The target is a DUF1871 domain-containing protein from Sphingobacterium: MSNRQYNQISRLVKIINSWNLIPGASTHEFDTMANKILSHLQKGADLEKVQNIIASDLVAIYGFYNYEIDATVFAQEILDWWVLDENV

The starting binder is a nanobody (VHH): QVQLVESGGGLVQPGGSLRLSCAASGFWFSAIAMNWVRQPPGKGLEWVSDISYDGSRTTYADSVEGRFTIIRDNDKKMVYLQMTSLKTEDTAVYYCARGGPELARRLLGSVSDYEGQGTQVTVSS

The predicted pose of the binder on its target:
């Protein structure tokens, strides 16, 4: 893993953990979702794709209901980081 | 950091009313469902009510349905619990918490897992 890729996944995991979606969860709880999102971002994923990954994983893997989380807000934060920070 | 600050509790007679408030900060309040739980004296935590992130869906425990109303104000980052027709059985410390029924179920193990101090409601003649 290159330094850039290590820094990217580390920053993405920190963003996701800052949401504190599952209080008391391990800092590794969302690693699989984070790697999935990063892989799609590297392939040019847009907001809708990132939103769909978050919403699908929260429901299917973590047992959330759709009315619990506004996935668009969280996807936008990830895209803001990806576009602004990774293009500087 | 996440902060939840409950207030509005007090001593009230049976049949009375109270409105509890929960001030939230440190997280994306408008993107997350909110709920109220309570701990009666000497008992475990019990879920009271939840409200979806946009306020469009509310649910209530059978014991409070028709008497309690959960409300949120996303602009002010506040959650409220309007309580009417209070009974002695409603005596408890009330906590607000993030999440809906599934996340609330995961947290119902211990008061120490709650982010606020709670507010005491005492219903006594």
């Amino acid at each position: 893993m290159s330094n850039r890729q290590y820094n990217q996944i580390s920053r993405l995991v920190k963003i996701i953990n800052s949401w504190n979606l599952i209080p008391g969860a391990s800092t590794h709880e969302f690693d699989t979702m984070a790697n999935k999102i990063l892989s799609h971002l590297q392939k040019g994923a847009d907001l809708e794709k990132v939103q769909n990954i978050i919403a699908s994983d929260l429901v299917a893997i973590y047992g959330f209901y759709n009315y619990e989380i506004d996935a668009t807000v969280f996807a936008q934060e990830i895209l803001d980081w990806w576009v602004l920070d990774e293009n500087v | 950091q996440v902060q939840l600050v409950e207030s509005g509790g007090g001593l009230v007679q049976p049949g009375g009313s109270l409105r509890l408030s929960c001030a939230a900060s440190g997280f994306w309040f408008s993107a997350i469902a909110m709920n109220w739980v309570r701990q009666p004296p000497g008992k475990g935590l019990e879920w009271v009510s939840d409200i979806s992130y946009d306020g469009s869906r509310t649910t209530y425990a059978d014991s409070v349905e028709g008497r309690f109303t959960i409300i949120r104000d996303n602009d002010k980052k506040m959650v409220y619990l309007q309580m009417t027709s209070l009974k002695t059985e409603d005596t408890a410390v009330y906590y607000c918490a993030r999440g809906g029924p599934e996340l609330a179920r995961r947290l119902l193990g211990s008061v120490s897992d709650y982010e606020g101090q709670g507010t005491q409601v005492t219903v006594s003649s």

The site centres on a target loop running from G63 to D70, flanked by helical residues Y62, V73 and F74 and by a second loop, N20 to P23. Binder residues A31, A33 and Y53 form backbone-to-backbone hydrogen bonds with target D70, E68 and Y67, respectively. Binder W28, A31 and I32 cover the hydrophobic patch at target V73 and F74, while the nanobody's CDR3 loop, through residues from R98 to R106, reaches both target loops.

Residues are numbered sequentially along each chain, with no antibody scheme applied, and every edit is in the binder. All structures and outcomes here are computed predictions, and none comes from an experiment. Each variant is compared with its parent, the best design up to that point.

The first variant combines A33Y with L103V, and predicted affinity decreases. In the parent, binder A33 lies against target E68 while their backbones pair, and binder L103 rests on target I22 and P23. Tyrosine may crowd the pairing, and the shorter valine may fall short of its hydrophobic partners. The variant has no reliable modelled placement, and the effects of the edits cannot be separated here.

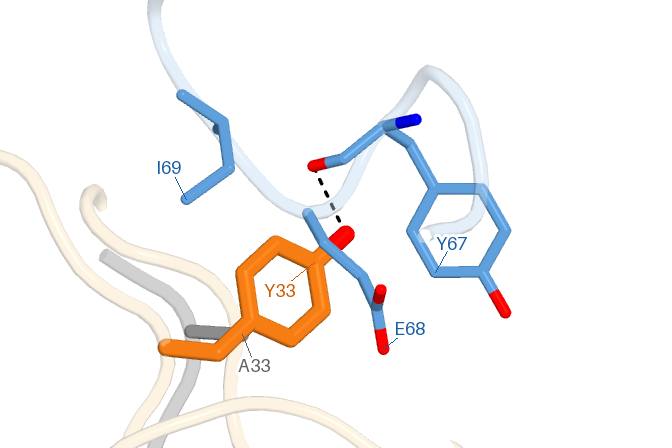
Binder edit A33Y beside target Y67, E68 and I69, with the old side chain in gray, the new one in orange and target residues in blue. Here and below, any dashes link polar atoms that lie close in one sampled model; a bond that most other predictions lack is treated as absent in the text.

A31I, also made on the starting design, is predicted to be damaging. The alanine fits against target V73 and F74 while its backbone bonds to target D70. Isoleucine suits such a patch chemically, but its branched side chain probably needs more room than the paired backbones leave. The model does not settle on a bound arrangement, and alanine stays.

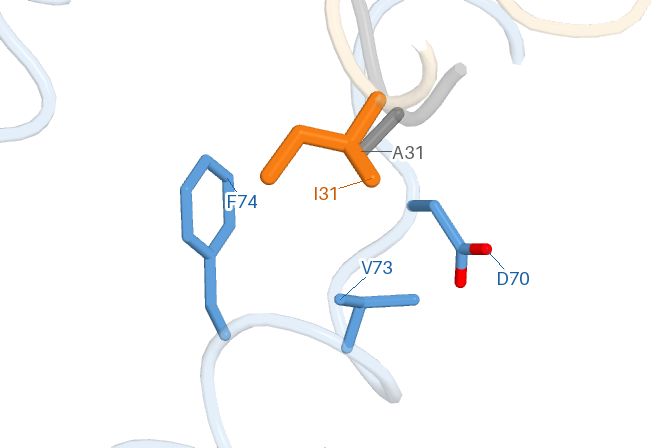
Binder edit A31I with target D70, V73 and F74.

R106K is predicted to be tolerated, with no clear gain, so the parent is retained. The arginine donates a hydrogen bond to the backbone of target Y62. Lysine keeps the positive charge and can also donate, which may account for the result, although the variant's position is too uncertain to show whether the bond survives.

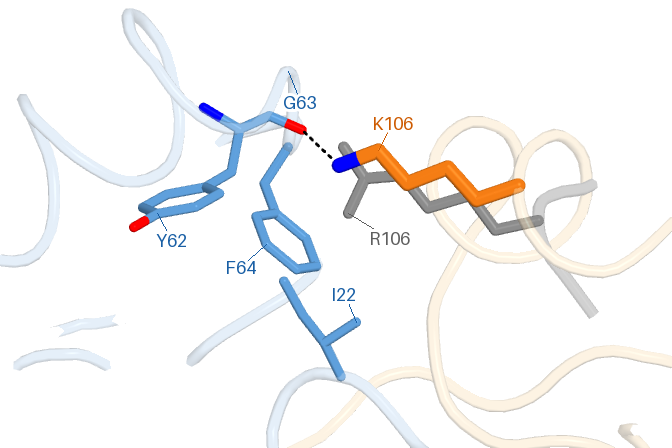
Binder edit R106K near target I22, Y62, G63 and F64.

With S52V, the nanobody is less likely to bind, by the model. The small serine sits against target Y67, a residue also contacted by binder Y53, R57 and P101. Valine adds bulk and removes a hydroxyl in this busy region. Crowding is a reasonable inference, but there is no dependable structure to confirm it, and the edit is dropped.

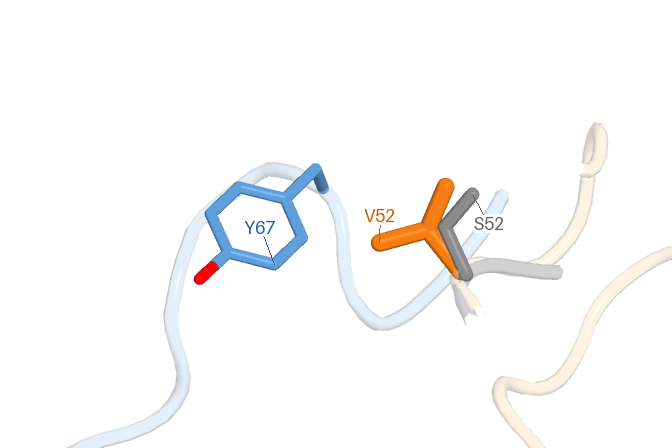
Binder edit S52V next to target Y67.

The pair S30H and D113Y is predicted to be advantageous. Neither original residue holds a steady contact with the target. The new H30 leans on target V73, extending the binder's coverage of the helical patch, whereas Y113 makes no lasting contact. Elsewhere, binder L107 comes to rest on target P23, and binder R98 stops packing against target N20 but keeps its hydrogen bond there. Histidine offers the more direct explanation, though an indirect contribution from tyrosine is possible. Both edits pass into the new parent.

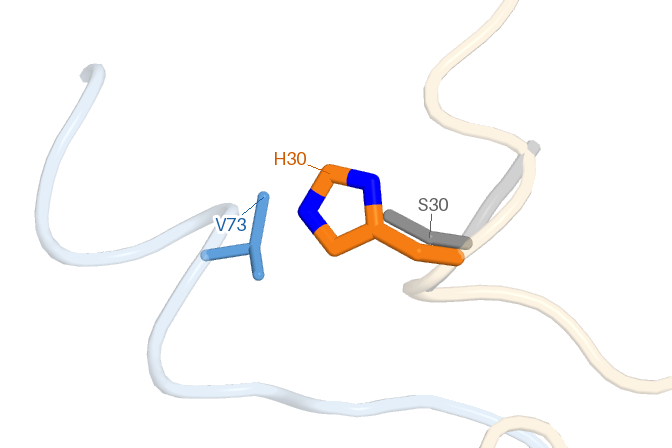
Binder edit S30H next to target V73.

When Y53N and L103P are made on this parent, predicted affinity decreases sharply. Binder Y53 pairs its backbone with target Y67 and spreads over target Y67, I69 and D70, a surface that asparagine is too small to cover. Binder L103 only brushes the target in this parent, but proline could distort CDR3 by restricting its backbone. Either change may be responsible, and the model finds no convincing complex.

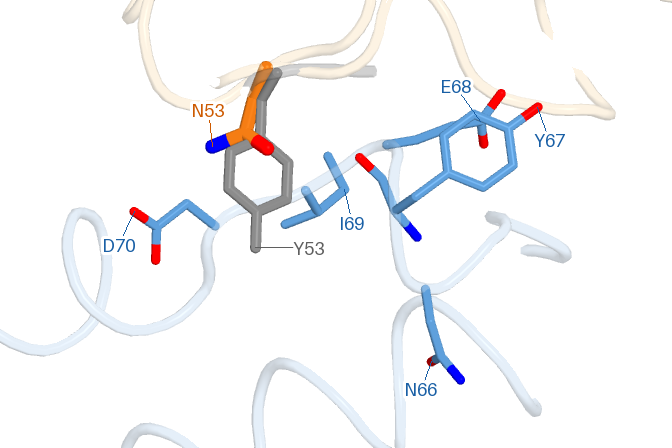
Binder edit Y53N along the target loop from N66 to D70.

P101R leaves predicted affinity essentially unchanged. The proline ring nestles against target Y65 and Y67, whereas the arginine only grazes target E68. Attraction between opposite charges might offset the lost packing, but no salt bridge is evident, and the contacts do not fully explain the tolerance. The parent keeps its proline.

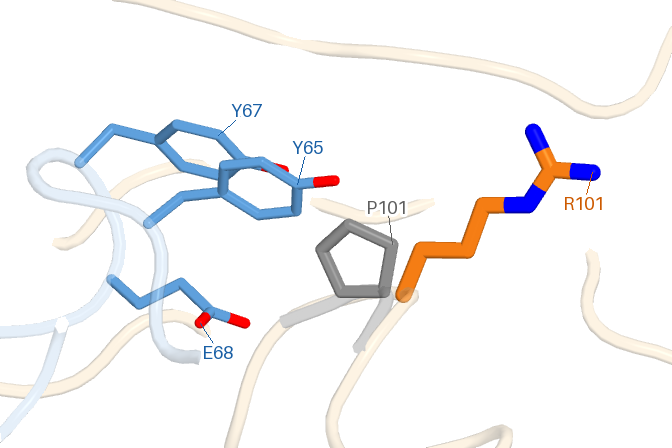
Binder edit P101R with target Y65, Y67 and E68.

A variant carrying A33V, Y53D and R98W is far less likely to bind, by the model. In the parent, A33 and Y53 pair with the target's central loop, and R98 bonds to the backbone of target N20. Valine adds branching close to the paired backbones, aspartate brings negative charge near target E68 and D70, and tryptophan lacks arginine's flexible reach. Each is a plausible liability, but the variant cannot be placed with confidence and no single cause is established.

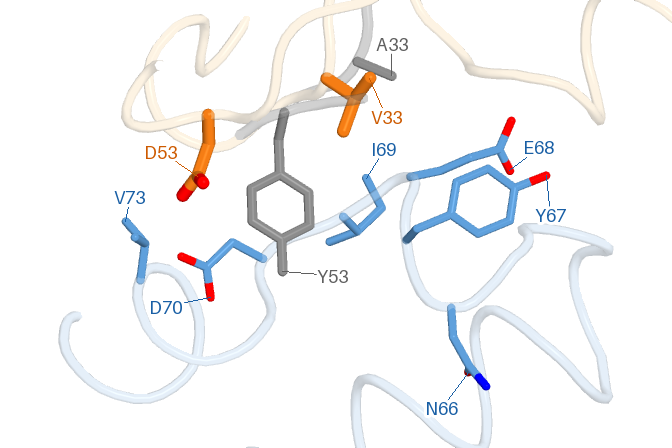
Binder edits Y53D and A33V with target N66 to D70 and V73.

The combination of S52E, G100I and P101L is predicted to be severely damaging. Binder S52 touches target Y67, the backbone of G100 bonds to target E68, and P101 lies on target Y65 and Y67. Glycine and proline have unusual backbone preferences, so replacing both may reshape CDR3, while glutamate adds size and charge beside an acidic target loop. The new contacts remain unresolved.

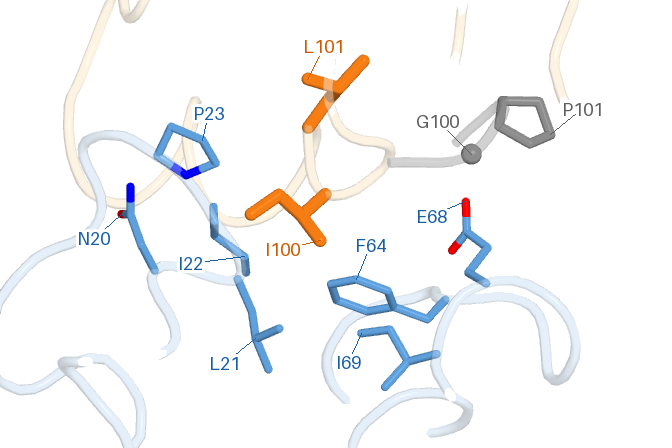
Binder edits G100I and P101L, overlaid on the parent's pose, with target N20 to P23, F64, E68 and I69.

A33Y on its own causes a large decrease in predicted affinity. The parent's alanine sits against target E68, where the two main chains are hydrogen bonded. The variant yields no trustworthy arrangement, but it does isolate the edit: tyrosine here is enough to harm this parent. The likely reason is that a space suited to a methyl group cannot take an aromatic ring without parting the backbones.

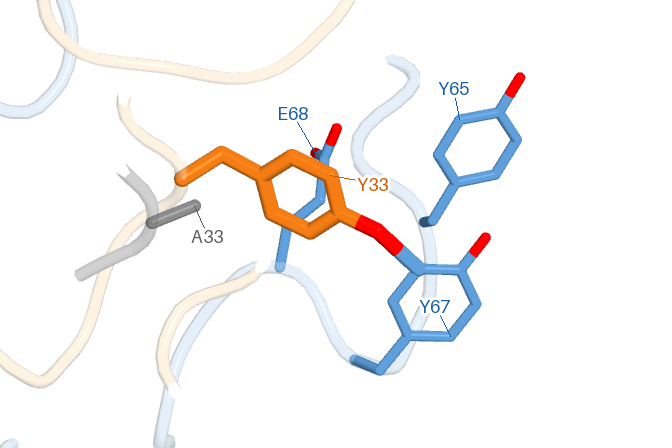
Binder edit A33Y with target Y65, Y67 and E68.

Y53K together with G99D makes binding much less likely, by the model. Lysine might seem a match for the acidic target loop, but it lacks the flat ring that Y53 lays across it. Binder G99 lightly touches target E68, so an aspartate there could be repelled. The bound geometry is uncertain, and as with the other replacements of Y53, an accompanying edit prevents assigning the loss to that position alone.

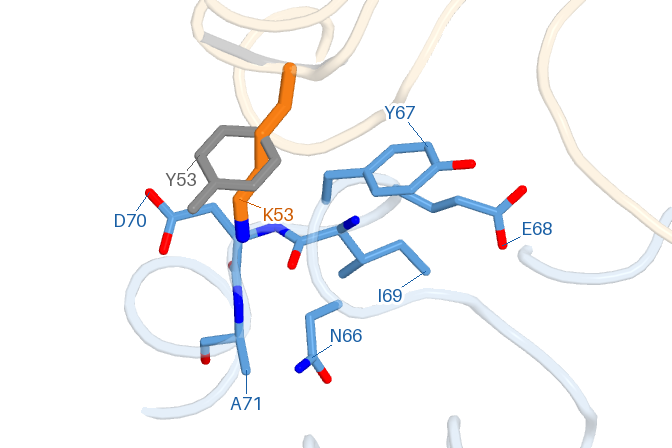
Binder edit Y53K, overlaid on the parent's pose, with target N66 to A71.

For S52Y with R106S, predicted affinity decreases steeply. Tyrosine puts a large ring where serine meets target Y67, and a serine at binder position 106 is probably too short to reach the backbone of target Y62. No clear binding mode emerges. The result agrees with S52V in suggesting limited room at position 52, though both edits may contribute.

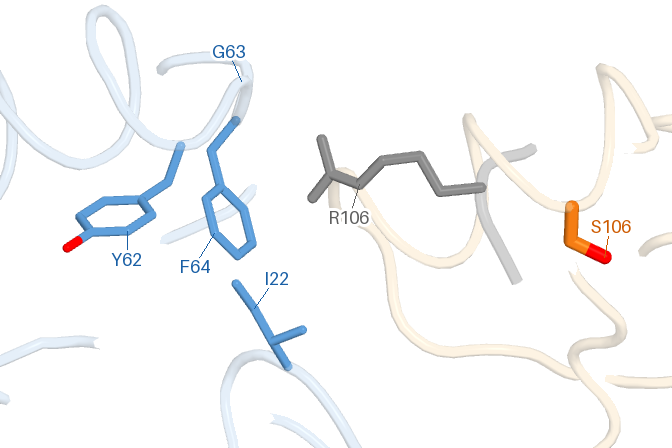
Binder edit R106S near target I22, Y62, G63 and F64.

The edits H30S, R105K and R106F are together predicted to be damaging. Returning to serine removes the histidine that lies on target V73, and the phenylalanine side chain cannot donate a hydrogen bond to target Y62. R105K is a conservative change at a residue that only skims target Y65. The other two edits therefore seem likelier causes, but without a firm model of the complex this remains an inference.

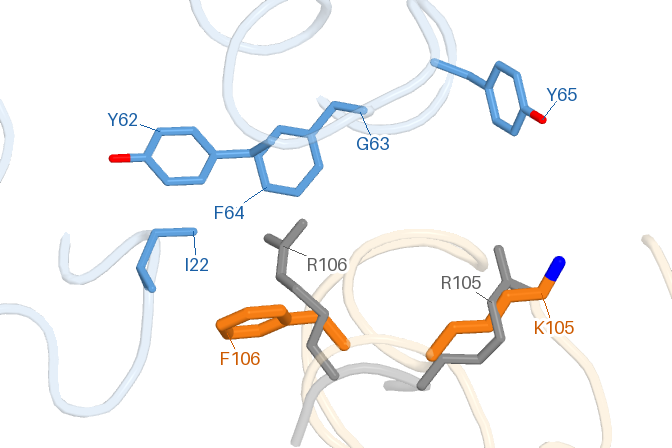
Binder edits R106F and R105K with target I22 and Y62 to Y65.

With I32H and L107H, the design is far less likely to bind, by the model. Both original side chains make nonpolar contacts, I32 with target F74 and L107 with target P23. Histidine is more polar, and burying it without a hydrogen-bond partner is costly. That penalty could apply at either position, although where the histidines would sit is not reliably predicted.

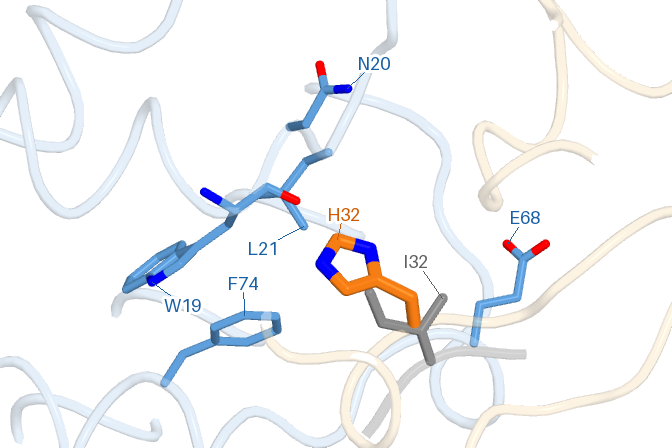
Binder edit I32H with target W19, N20, L21, E68 and F74.

E102M increases predicted affinity. The glutamate lies against target G63 and Y65, whereas methionine contacts target I22, G63 and F64, and its backbone forms a hydrogen bond to target E68. Binder L103 and R106 also settle against target I22, while R106 gives up its bond to target Y62. A flexible, uncharged side chain appears to suit this hydrophobic region, and removing a negative charge near target E68 may help as well. M102 joins H30 and Y113 in the parent.

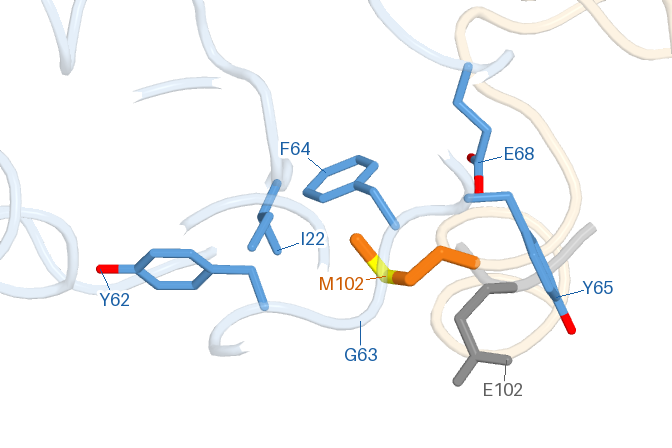
Binder edit E102M with target I22, Y62 to Y65 and E68.

P101R, made now beside M102, is predicted to be damaging. In this parent the proline fits against target E68 as well as Y65 and Y67, while arginine again makes only glancing contact with E68. The same edit was tolerated earlier, so its cost depends on its surroundings. Proline seems to have more to lose once the neighbouring methionine is in place, and it is retained.

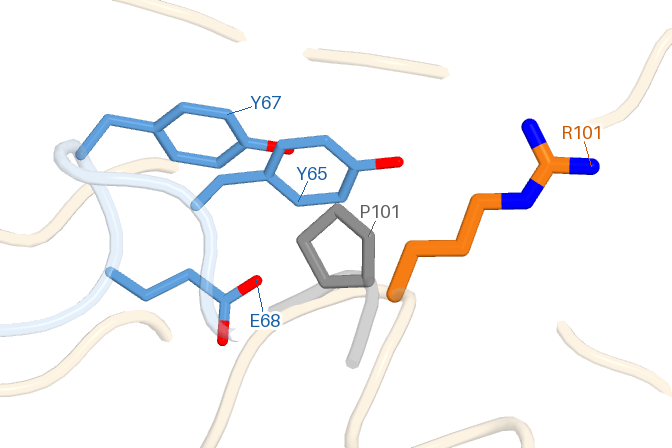
Binder edit P101R beside target Y65, Y67 and E68.

The variant with W28T, I32F and R57H is predicted to be strongly advantageous. Where I32 contacts only target F74, F32 reaches target L21, I69 and F74, linking both loops to the helical patch. T28 keeps just a light touch on target V73, giving up tryptophan's packing on target V73 and F74 and its hydrogen bond to target E77. H57 stays against target Y67 without the hydrogen bond that R57 makes to it in the parent, and binder L103 and R106 no longer pack against target I22. The wider hydrophobic contact of F32 is the most visible gain, but no variant isolates it, so the credit belongs to the set. All three edits are kept.

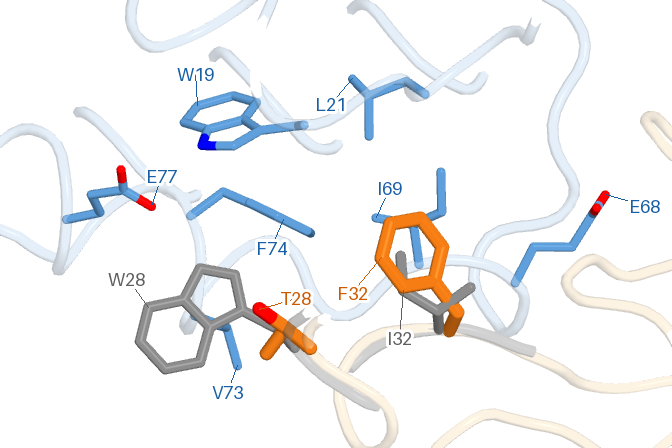
Binder edits I32F and W28T with target residues including L21, I69, V73, F74 and E77.

This last variant is the best design overall, carrying W28T, S30H, I32F, R57H, E102M and D113Y. Its interface is modelled with confidence, and its predicted affinity is far above that of the starting nanobody.

Its sequence is: QVQLVESGGGLVQPGGSLRLSCAASGFTFHAFAMNWVRQPPGKGLEWVSDISYDGSHTTYADSVEGRFTIIRDNDKKMVYLQMTSLKTEDTAVYYCARGGPMLARRLLGSVSYYEGQGTQVTVSS

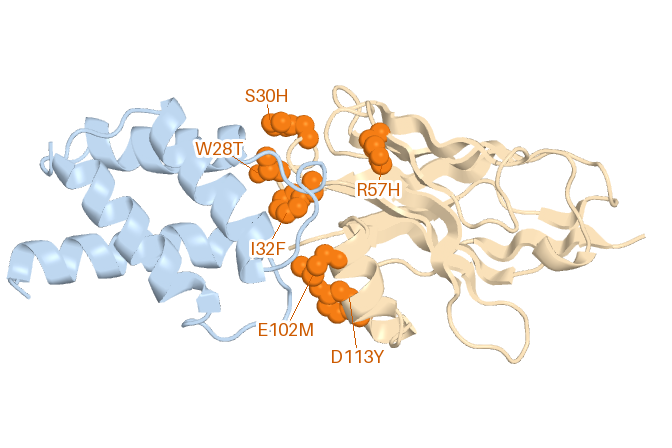
The whole final complex, with the target in pale blue, the binder in pale orange and the side chains that differ from the start as orange spheres.

For this target, the predictions favor a binder that pairs its backbone with the central loop and surrounds that pairing with well-fitted, largely nonpolar contacts. Binder positions 31, 33 and 53 supply the backbone bonds to target D70, E68 and Y67. Alanine is favored at 31 and 33, and serine at 52, probably because space is tight. Tyrosine at 53 provides broad coverage of the loop, although it is only ever replaced alongside other edits.

Around this core, the favored design places an aromatic ring at binder position 32, against target L21, I69 and F74, and a flexible hydrophobic chain at 102, against target I22, G63 and F64. It keeps binder G100 and P101 beside target E68, and binder R98 bonded to target N20, while binder H57 and L103 add contacts with target Y67 and with target P23 and F64, respectively. A large ring at binder position 28 and a hydrogen bond from 106 both appear dispensable in this setting.

The predictions argue against extra bulk at binder positions 31, 33 and 52, and against arginine at 101 once M102 is present. With less certainty, since the evidence comes from combined edits, they also argue against losing the ring at 53, placing polar residues at 32 and 107, and replacing the glycines of CDR3.